# A nanobody against the helices and loops of RepA

The site on the Corynebacterium replication protein RepA posed a problem of mixed chemistry. An exposed aspartate, a pair of arginines and several threonines and serines lay among nonpolar side chains, so a binder had to cover hydrophobic patches without leaving polar groups stranded.

Target sequence: MRELNKPRSMDIYIWLTVKQYWLAKNNREAYTFTWDMIAANFATSEITSTTQMRDFRRRTKEAIEEVSKVWPNSGIEANTDGVTVTRTAPSVHQKPPRPELD

Starting nanobody: QVQLQESGGGLVQAGGSLRLSCAASGRTISDYNMGWFRQAPGKEREFVAAVLAHTGIRYNADSVKGRFTISRDNAKNTVSLQMNSLKPEDTAVYYCAATRSFGNIENNPDYWGQGTQVTVSS

Structure prediction before any mutation:
């Protein structure tokens, strides 16, 4: 059994559960959160240089890799535009299937 | 669309200061990531500084760290670049740039100004 060992990976895991629910609730297939939006959620130190912004993106990508080890196929992917989350669950606004024993 | 016009360029002695301004028209810039780029003769255009729309994070290229400060004034629909401790290698045409909140200002801005020349003599 593997557990997340770093605060950023834990924060991303929790954030991802919320975004998966949000996608399902709003019947959206995917959403790309820009690096600006990601910084609002996860930047813990001042970013004032291209090196610091690049380091932030790198550390975020590394944390996403750690999340993927404990949550395979979670729908999270980092890219040049930001972090894309693809829905893995059906919409929560849809009625559940009628039980067979009704 | 957004139109951008830079001003404030000129000739300055090494060690001096200049303040560039970028006036935006057509749309308000509050939802735009704003940046400055520069291009020296014979070189590719390079990123200088950005201010992000969502977080307000301001960051600079490492080569101008501690010397240049970007700022935005949404009420005046302007972006400025305060340039201190200027060096001859800062000589370039400086461009204001903008992109929507989902774009990457460092790599692919959607809108560009016409540029303003900054020349730093030694």
């Amino acid at each position: 059994m593997r557990e997340l060992n770093k605060p950023r990976s834990m924060d991303i895991y929790i954030w991802l559960t919320v975004k998966q629910y949000w996608l399902a609730k709003n019947n959206r297939e995917a959403y790309t959160f820009t690096w600006d939006m990601i910084a609002a959620n996860f930047a813990t130190s001042e970013i004032t240089s291209t090196t610091q912004m690049r380091d932030f993106r790198r550390r975020t990508k590394e944390a996403i890799e750690e999340v993927s080890k404990v949550w395979p196929n979670s729908g999270i992917e980092a890219n040049t535009d930001g972090v894309t989350v693809t829905r893995t669950a059906p919409s929560v606004h849809q009625k559940p299937p009628r039980p067979e024993l009704d | 669309q957004v139109q951008l016009q830079e001003s404030g360029g000129g000739l300055v002695q090494a060690g001096g200061s200049l303040r560039l301004s970028c006036a935006a028209s057509g749309r308000t810039i509050s939802d735009y990531n704003m940046g400055w780029f520069r291009q020296a003769p014979g070189k590719e255009r390079e990123f200088v500084a950005a201010v992000l729309a969502h977080t307000g994070i301001r960051y600079n290229a490492d080569s101008v760290k501690g010397r240049f400060t970007i700022s935005r004034d949404n009420a005046k629909n302007t972006v400025s670049l305060q340039m201190n401790s200027l060096k001859p290698e800062d000589t370039a045409v400086y461009y204001c740039a903008a992109t929507r909140s989902f774009g990457n200002i460092e790599n692919n801005p959607d809108y560009w100004g016409q540029g303003t020349q900054v020349t730093v003599s030694s």

Residues are numbered sequentially along each chain, not by an antibody scheme. All structures and binding outcomes were computational estimates, and none was measured.

In the starting model, the binder's CDR2 met the target's Asp36 helix through Leu52, His54 and Thr55, and the target's Ile47 to Met53 stretch through Ile57 and Tyr59. Framework residues Asn60 and Asp62 added hydrogen bonds to that stretch. From CDR3, Phe102 rested on the target's Thr34, and Glu106 paired with its Arg57. Each trial altered the parent sequence, meaning the best design up to that point.

## CDR2 and CDR3 at the target's loop and Thr34

Carrying Tyr59 to Asp, Phe102 to Tyr and Glu106 to Ile, the first variant was predicted to bind far more weakly than the parent sequence. It could not be placed reliably on RepA. Tyr59 had covered the target's Thr48, Ser49, Thr50 and Met53, which a short carboxylate could hardly do, and isoleucine could not maintain the salt bridge to Arg57. These losses, or the added hydroxyl near RepA's Thr34, might have been responsible.

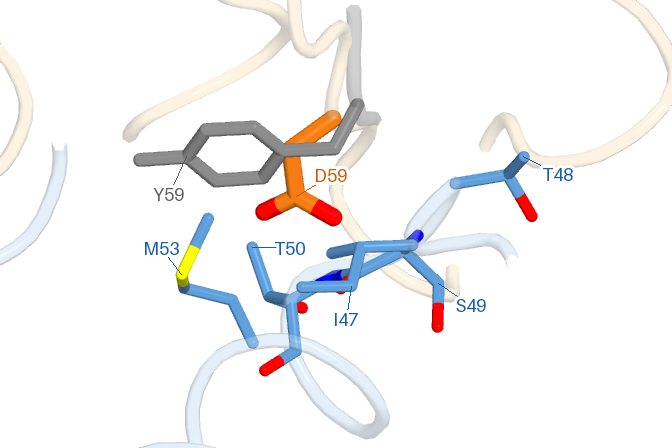
Tyr59 to Asp is laid onto the parent pose beside target residues Ile47 to Thr50 and Met53, with the old side chain gray, the new one orange and the target blue. The close-ups each come from a single predicted structure, whose polar contacts are dashed; the text counts only contacts that most of the models share.

Following Arg58 to Asn in CDR2, the modelled complex was much less stable, and its geometry was uncertain. The arginine had only grazed the target's Ile47 and Thr48, so its contacts did not explain the result.

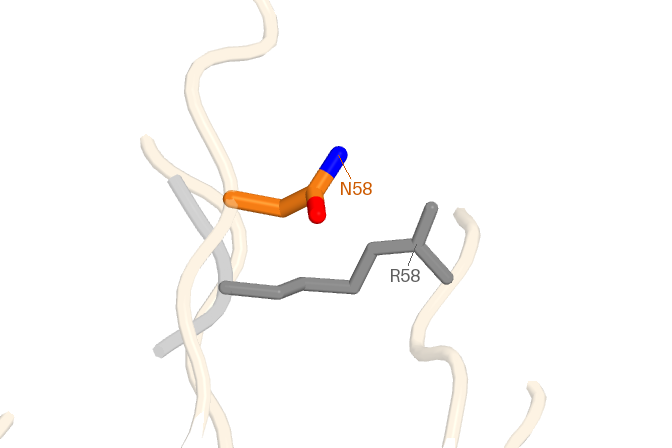
Arg58 to Asn is shown with no target residue near enough to draw.

When the binder took on Ser101 to Gly in CDR3, its predicted engagement was enhanced. Both residues merely brushed the target's Thr34, so no new contact accounted for the gain; glycine perhaps let the loop settle more comfortably. Gly101 was carried forward.

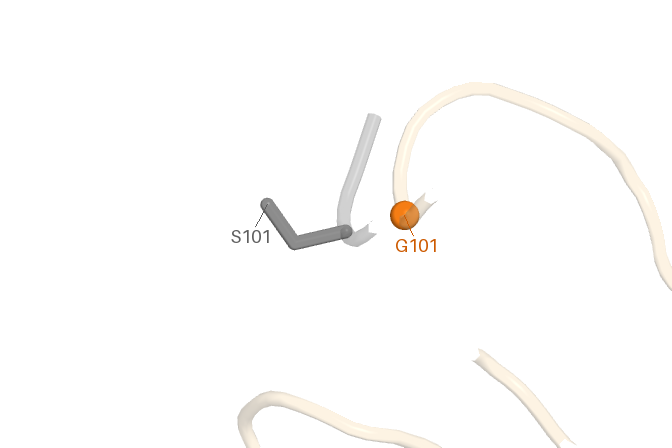
Ser101 to Gly is shown without target residues, none being close enough.

With His54 to Ile and Phe102 to Gly, the binder formed a stronger computed interaction than the parent sequence. Ile54 kept the backbone hydrogen bond to the target's Asp36 and the packing against Asp36 and Met37, while Gly102 gave up most of the contact with Thr34. An aliphatic side chain may have suited the methionine, or CDR3 may have benefited from losing bulk. The two effects could not be separated, and both replacements were kept.

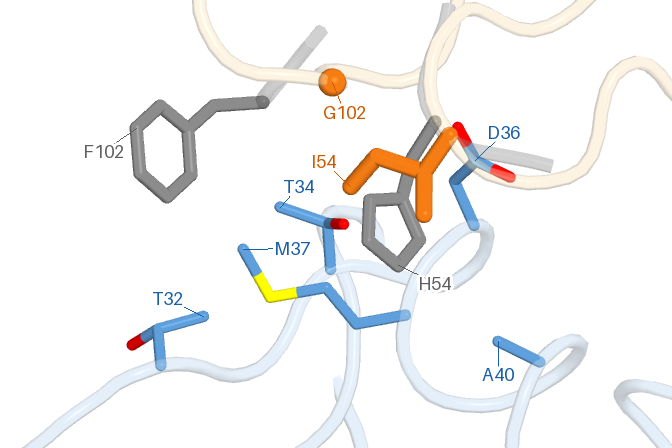
His54 to Ile and Phe102 to Gly appear with the target's Thr34, Asp36, Met37 and Ala40.

## The CDR2 strand and its neighbours

After Arg58 to Tyr, Tyr59 to Asp and Gly102 to His, the complex was predicted to be far less stable. No dependable binding mode emerged. The variant removed the positive charge at 58, traded the ring over the target's Thr48 to Thr50 for an acid, and restored bulk near its Thr34, leaving several possible causes.

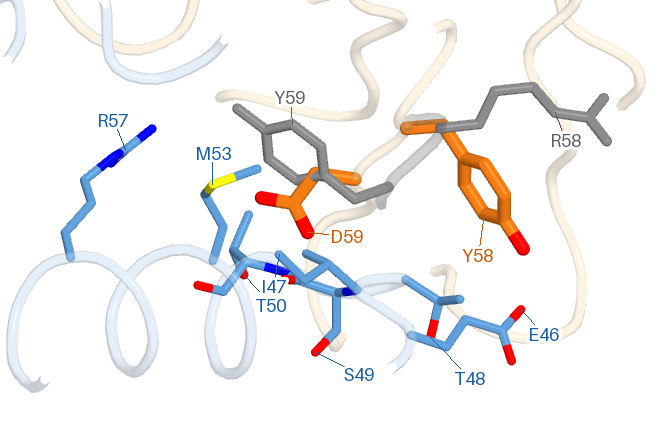
Arg58 to Tyr and Tyr59 to Asp are overlaid on the parent pose near the target's Glu46 to Thr50, Met53 and Arg57.

Given Ile57 to Phe, Tyr59 to Asp and Gly101 to Leu, the binder was expected to engage RepA far less well. Its position was again unresolved. Phenylalanine might have crowded the target's Ile47, where Ile57 had packed, and leucine might have restricted CDR3. Asp59 had now appeared in three poor variants, though never alone.

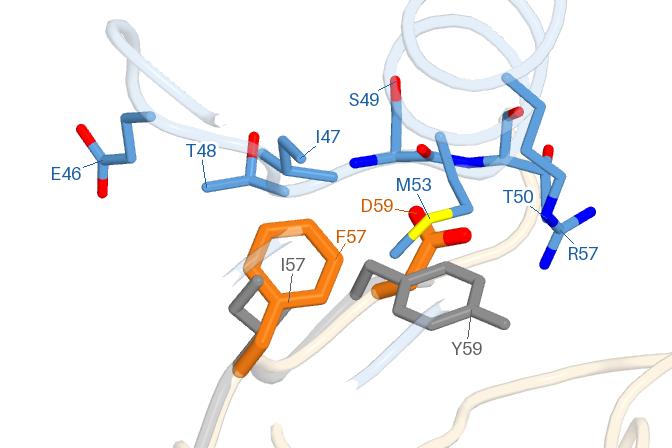
Ile57 to Phe and Tyr59 to Asp are superimposed on the parent pose beside the target's Glu46 to Thr50 and Met53.

Carrying Ile54 to Val, the binder roughly matched the parent sequence in predicted strength. Valine retained the backbone hydrogen bond and packing at the target's Asp36 but no longer reached Met37, suggesting that the methionine contact contributed little. Ile54 stayed.

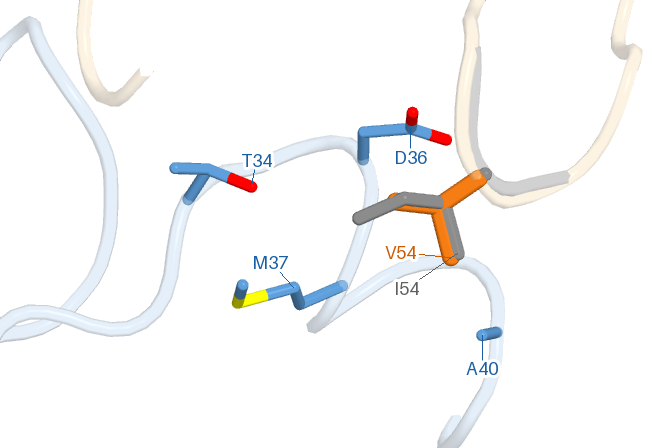
Ile54 to Val is drawn with the target's Thr34, Asp36, Met37 and Ala40.

Following Arg58 to Lys, the modelled complex was about equally stable. Lysine skimmed the target's Ile47 and Thr48 just as arginine had. Set beside the asparagine result, this suggested a need for length or positive charge, perhaps to support the binder's own structure. The parent sequence kept Arg58.

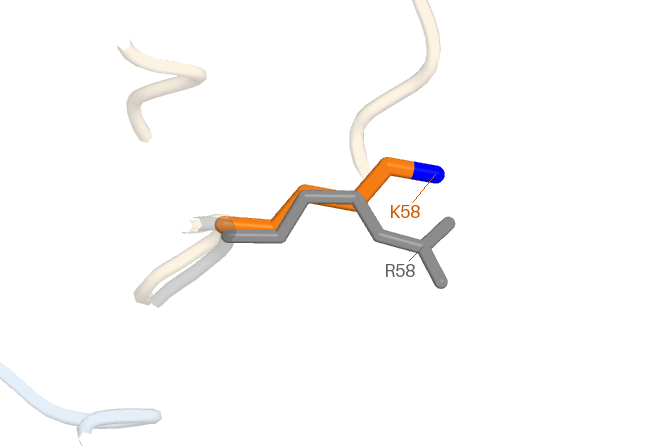
Arg58 to Lys is shown with no target residue within drawing distance.

## CDR2 around the target's Asp36

When the binder took on Ala53 to Arg, Thr55 to Asn and Tyr59 to Phe, its predicted engagement was severely impaired. The model gave no trustworthy arrangement. In the parent sequence, Ala53 and Thr55 both made backbone hydrogen bonds to the target's Asp36, and Thr55 added a side-chain bond. Larger residues may have disturbed this turn, although the loss of the Tyr59 hydroxyl could also have mattered.

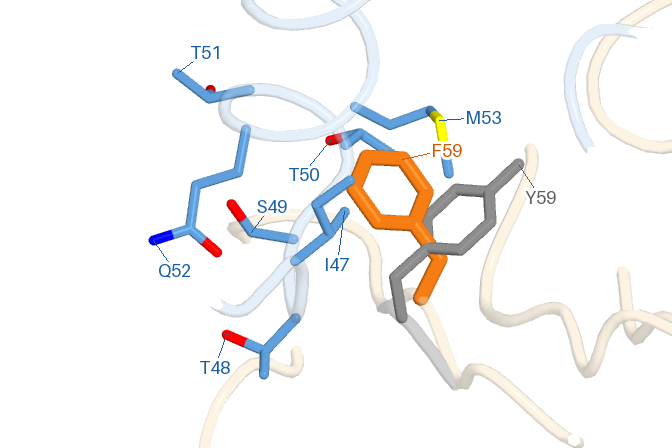
Tyr59 to Phe is laid onto the parent pose against the target's Ile47 to Met53.

With Thr55 to Tyr alone, the computed interaction was much weaker than that of the parent sequence. The binder lacked a well-defined placement. Threonine had fitted against the target's Ala39 and Ala40 while bonding to Asp36; tyrosine was probably too large for that space and held its hydroxyl too far out.

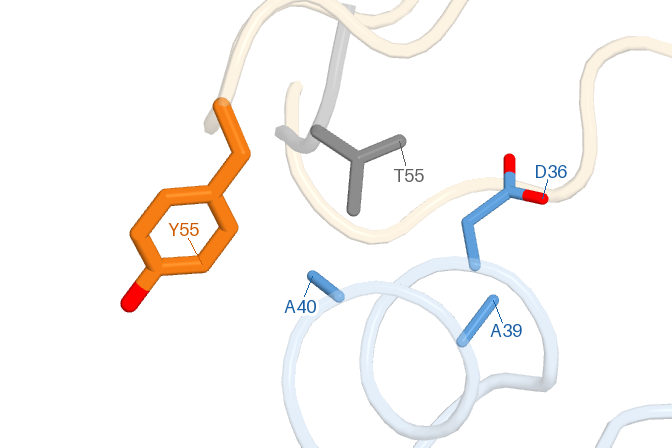
Thr55 to Tyr is shown beside the target's Asp36, Ala39 and Ala40.

After Leu52 to Thr, the predicted stability of the complex fell sharply, and no convincing orientation was found. Leucine had packed against the target's Asp36. A shorter, polar side chain may have left a gap there or shielded the neighbouring hydrogen bonds less well from water.

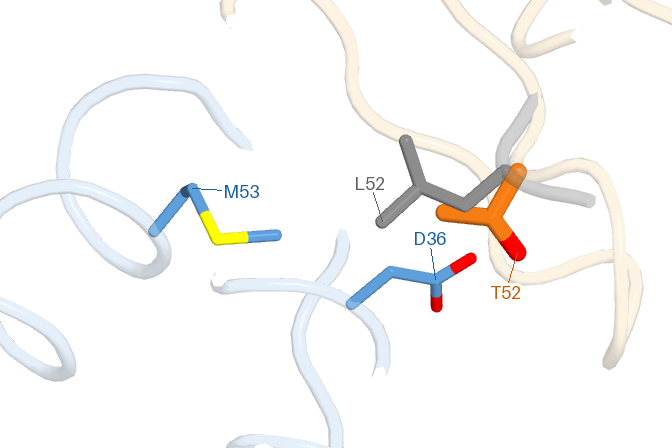
Leu52 to Thr is overlaid on the parent pose with the target's Asp36 and Met53.

## Both loops, from the target's Ile47 to Asp81

Given Arg58 to Phe and Gly102 to Pro, the binder was expected to engage RepA much more poorly. It still adopted a defined pose, with Phe58 lightly touching the target's Ile47 and Thr48 and Pro102 lying against Asp81 instead of near Thr34. The contacts offered little explanation; the lost charge or a stiffened CDR3 could have been the cost.

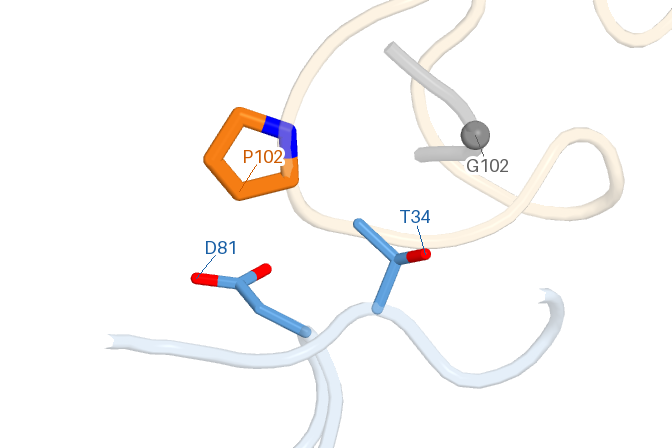
Gly102 to Pro is shown near the target's Thr34 and Asp81, with the parent binder laid onto the new pose.

Carrying Tyr59 to Met, the binder formed a far weaker predicted interaction than the parent sequence. Methionine still lay against the target's Ser49, Thr50 and Met53 but lost Thr48. Hydrophobicity alone was apparently insufficient, and the flat ring, its hydroxyl or both probably mattered.

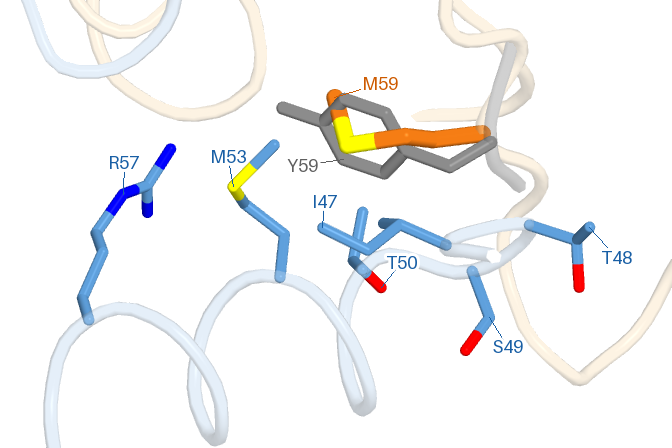
Tyr59 to Met appears with the target's Ile47 to Thr50, Met53 and Arg57.

Following Ile57 to Trp, Asn104 to Gln and Glu106 to Tyr, the modelled complex was much less stable. Its arrangement could not be determined. Asn104 had been marginal, near the target's Thr80 and Asp81, whereas Glu106 formed salt bridges with Arg54 and Arg57 in this parent sequence. Losing that charge and forcing an indole against RepA's Ile47 were both plausible causes.

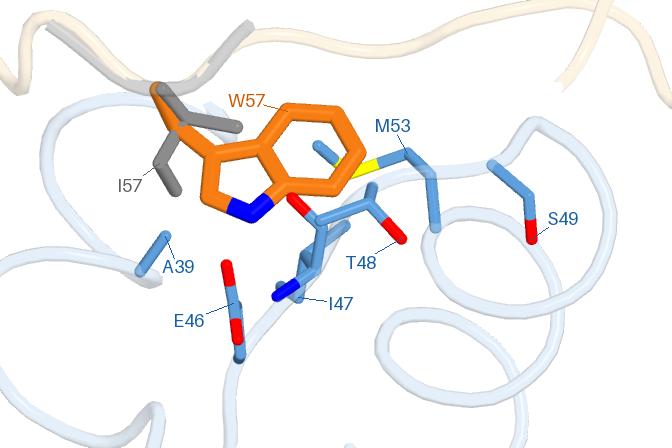
Ile57 to Trp is superimposed on the parent pose near the target's Ala39, Glu46 to Ser49 and Met53.

When the binder took on Asn33 to Tyr, Thr55 to Ile and Ile57 to Val, its predicted engagement dropped steeply. No reliable pose remained. Isoleucine lacked the hydroxyl that had bonded to the target's Asp36, tyrosine added bulk where CDR1 had only grazed that aspartate, and valine had less reach toward the target's Ile47. None could be singled out.

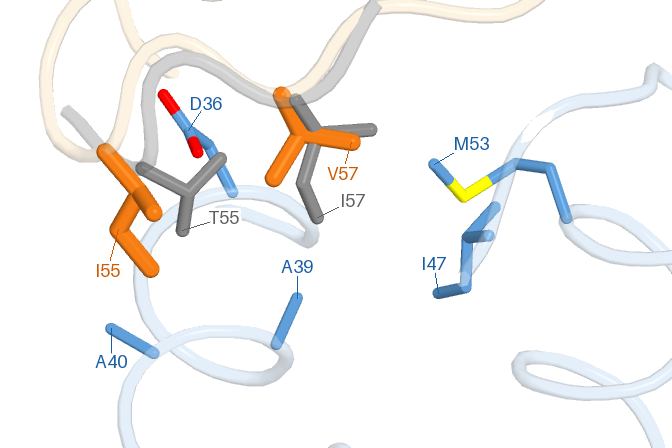
Thr55 to Ile and Ile57 to Val are laid onto the parent pose beside the target's Asp36, Ala39, Ala40, Ile47 and Met53.

With Tyr59 to Trp and Glu106 to Trp, computed binding was far weaker than for the parent sequence, and the binder's placement was uncertain. The wider ring may not have fitted the target's Thr48 to Met53 surface, and the second tryptophan removed the counter-charge for its Arg54 and Arg57.

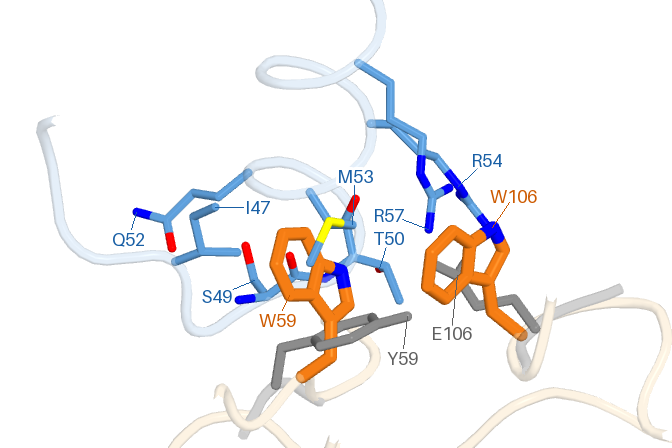
Tyr59 to Trp and Glu106 to Trp are overlaid on the parent pose near the target's Ser49, Thr50, Met53, Arg54 and Arg57.

After Thr55 to Ser, Arg100 to Ser and Asn104 to Ile, the complex was predicted to be more stable. Ser55 preserved the backbone and side-chain hydrogen bonds to the target's Asp36, though it packed only on Ala40. Ile104 exchanged a glancing approach to RepA's Thr80 and Asp81 for packing against its Trp35 and Arg57, while position 100 made no lasting contact before or after. Elsewhere, the binder's Ile57 reached the target's Met53, Asn60 gained a backbone hydrogen bond to Thr50, and Phe47 left that threonine. The new nonpolar contact was an attractive explanation, but was not tested alone. All three replacements were kept.

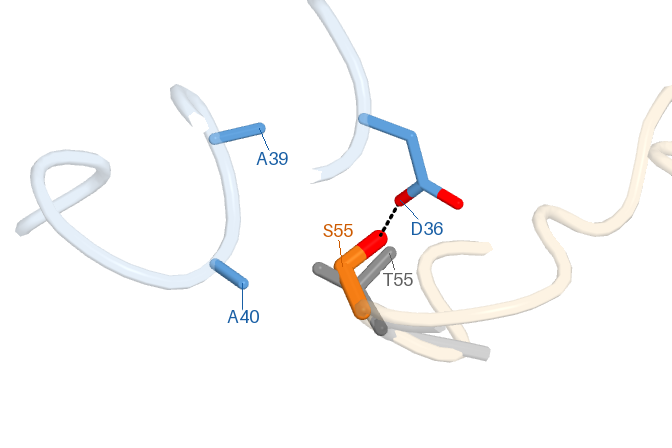
Thr55 to Ser is drawn with the target's Asp36, Ala39 and Ala40.

## What the site favored

That variant was the best overall, with a confidently modelled interface and far better predicted binding than the start. It carried Ile54, Ser55, Ser100, Gly101, Gly102 and Ile104.

Final nanobody: QVQLQESGGGLVQAGGSLRLSCAASGRTISDYNMGWFRQAPGKEREFVAAVLAISGIRYNADSVKGRFTISRDNAKNTVSLQMNSLKPEDTAVYYCAATSGGGIIENNPDYWGQGTQVTVSS

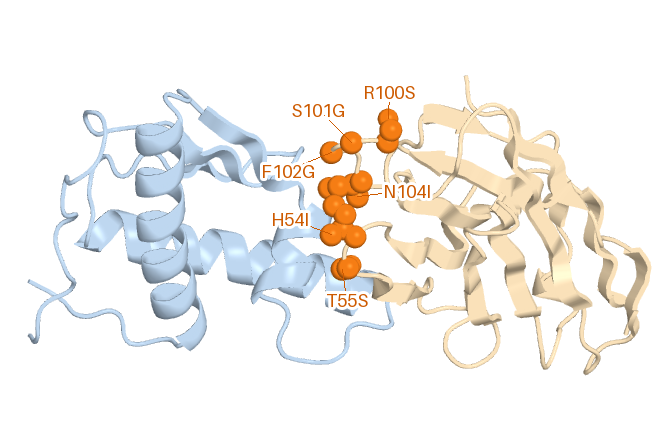
The final complex has the target in pale blue, the binder in pale orange and the side chains changed from the start as orange spheres.

The predictions favored a compact CDR2 turn around the target's Asp36, with Leu52 for packing, backbone hydrogen bonds from positions 53 to 55, isoleucine or valine at 54, and a small hydroxyl-bearing residue at 55. Along the target's Ile47 to Met53 stretch, they favored Ile57 and Tyr59, supported by hydrogen bonds from Asn60 and Asp62, with arginine or lysine at 58. In CDR3 they favored glycine at 101 and, on evidence from combined replacements, glycine at 102, isoleucine at 104 against the target's Trp35, and Glu106 opposite its Arg57.

The clearest things to avoid were threonine at 52, a bulky ring at 55, asparagine at 58 and methionine at 59, each of which greatly weakened predicted binding on its own. Aspartate at 59, aromatic residues at 57 and loss of the charge at 106 were also disfavored, though only ever in combination with other changes.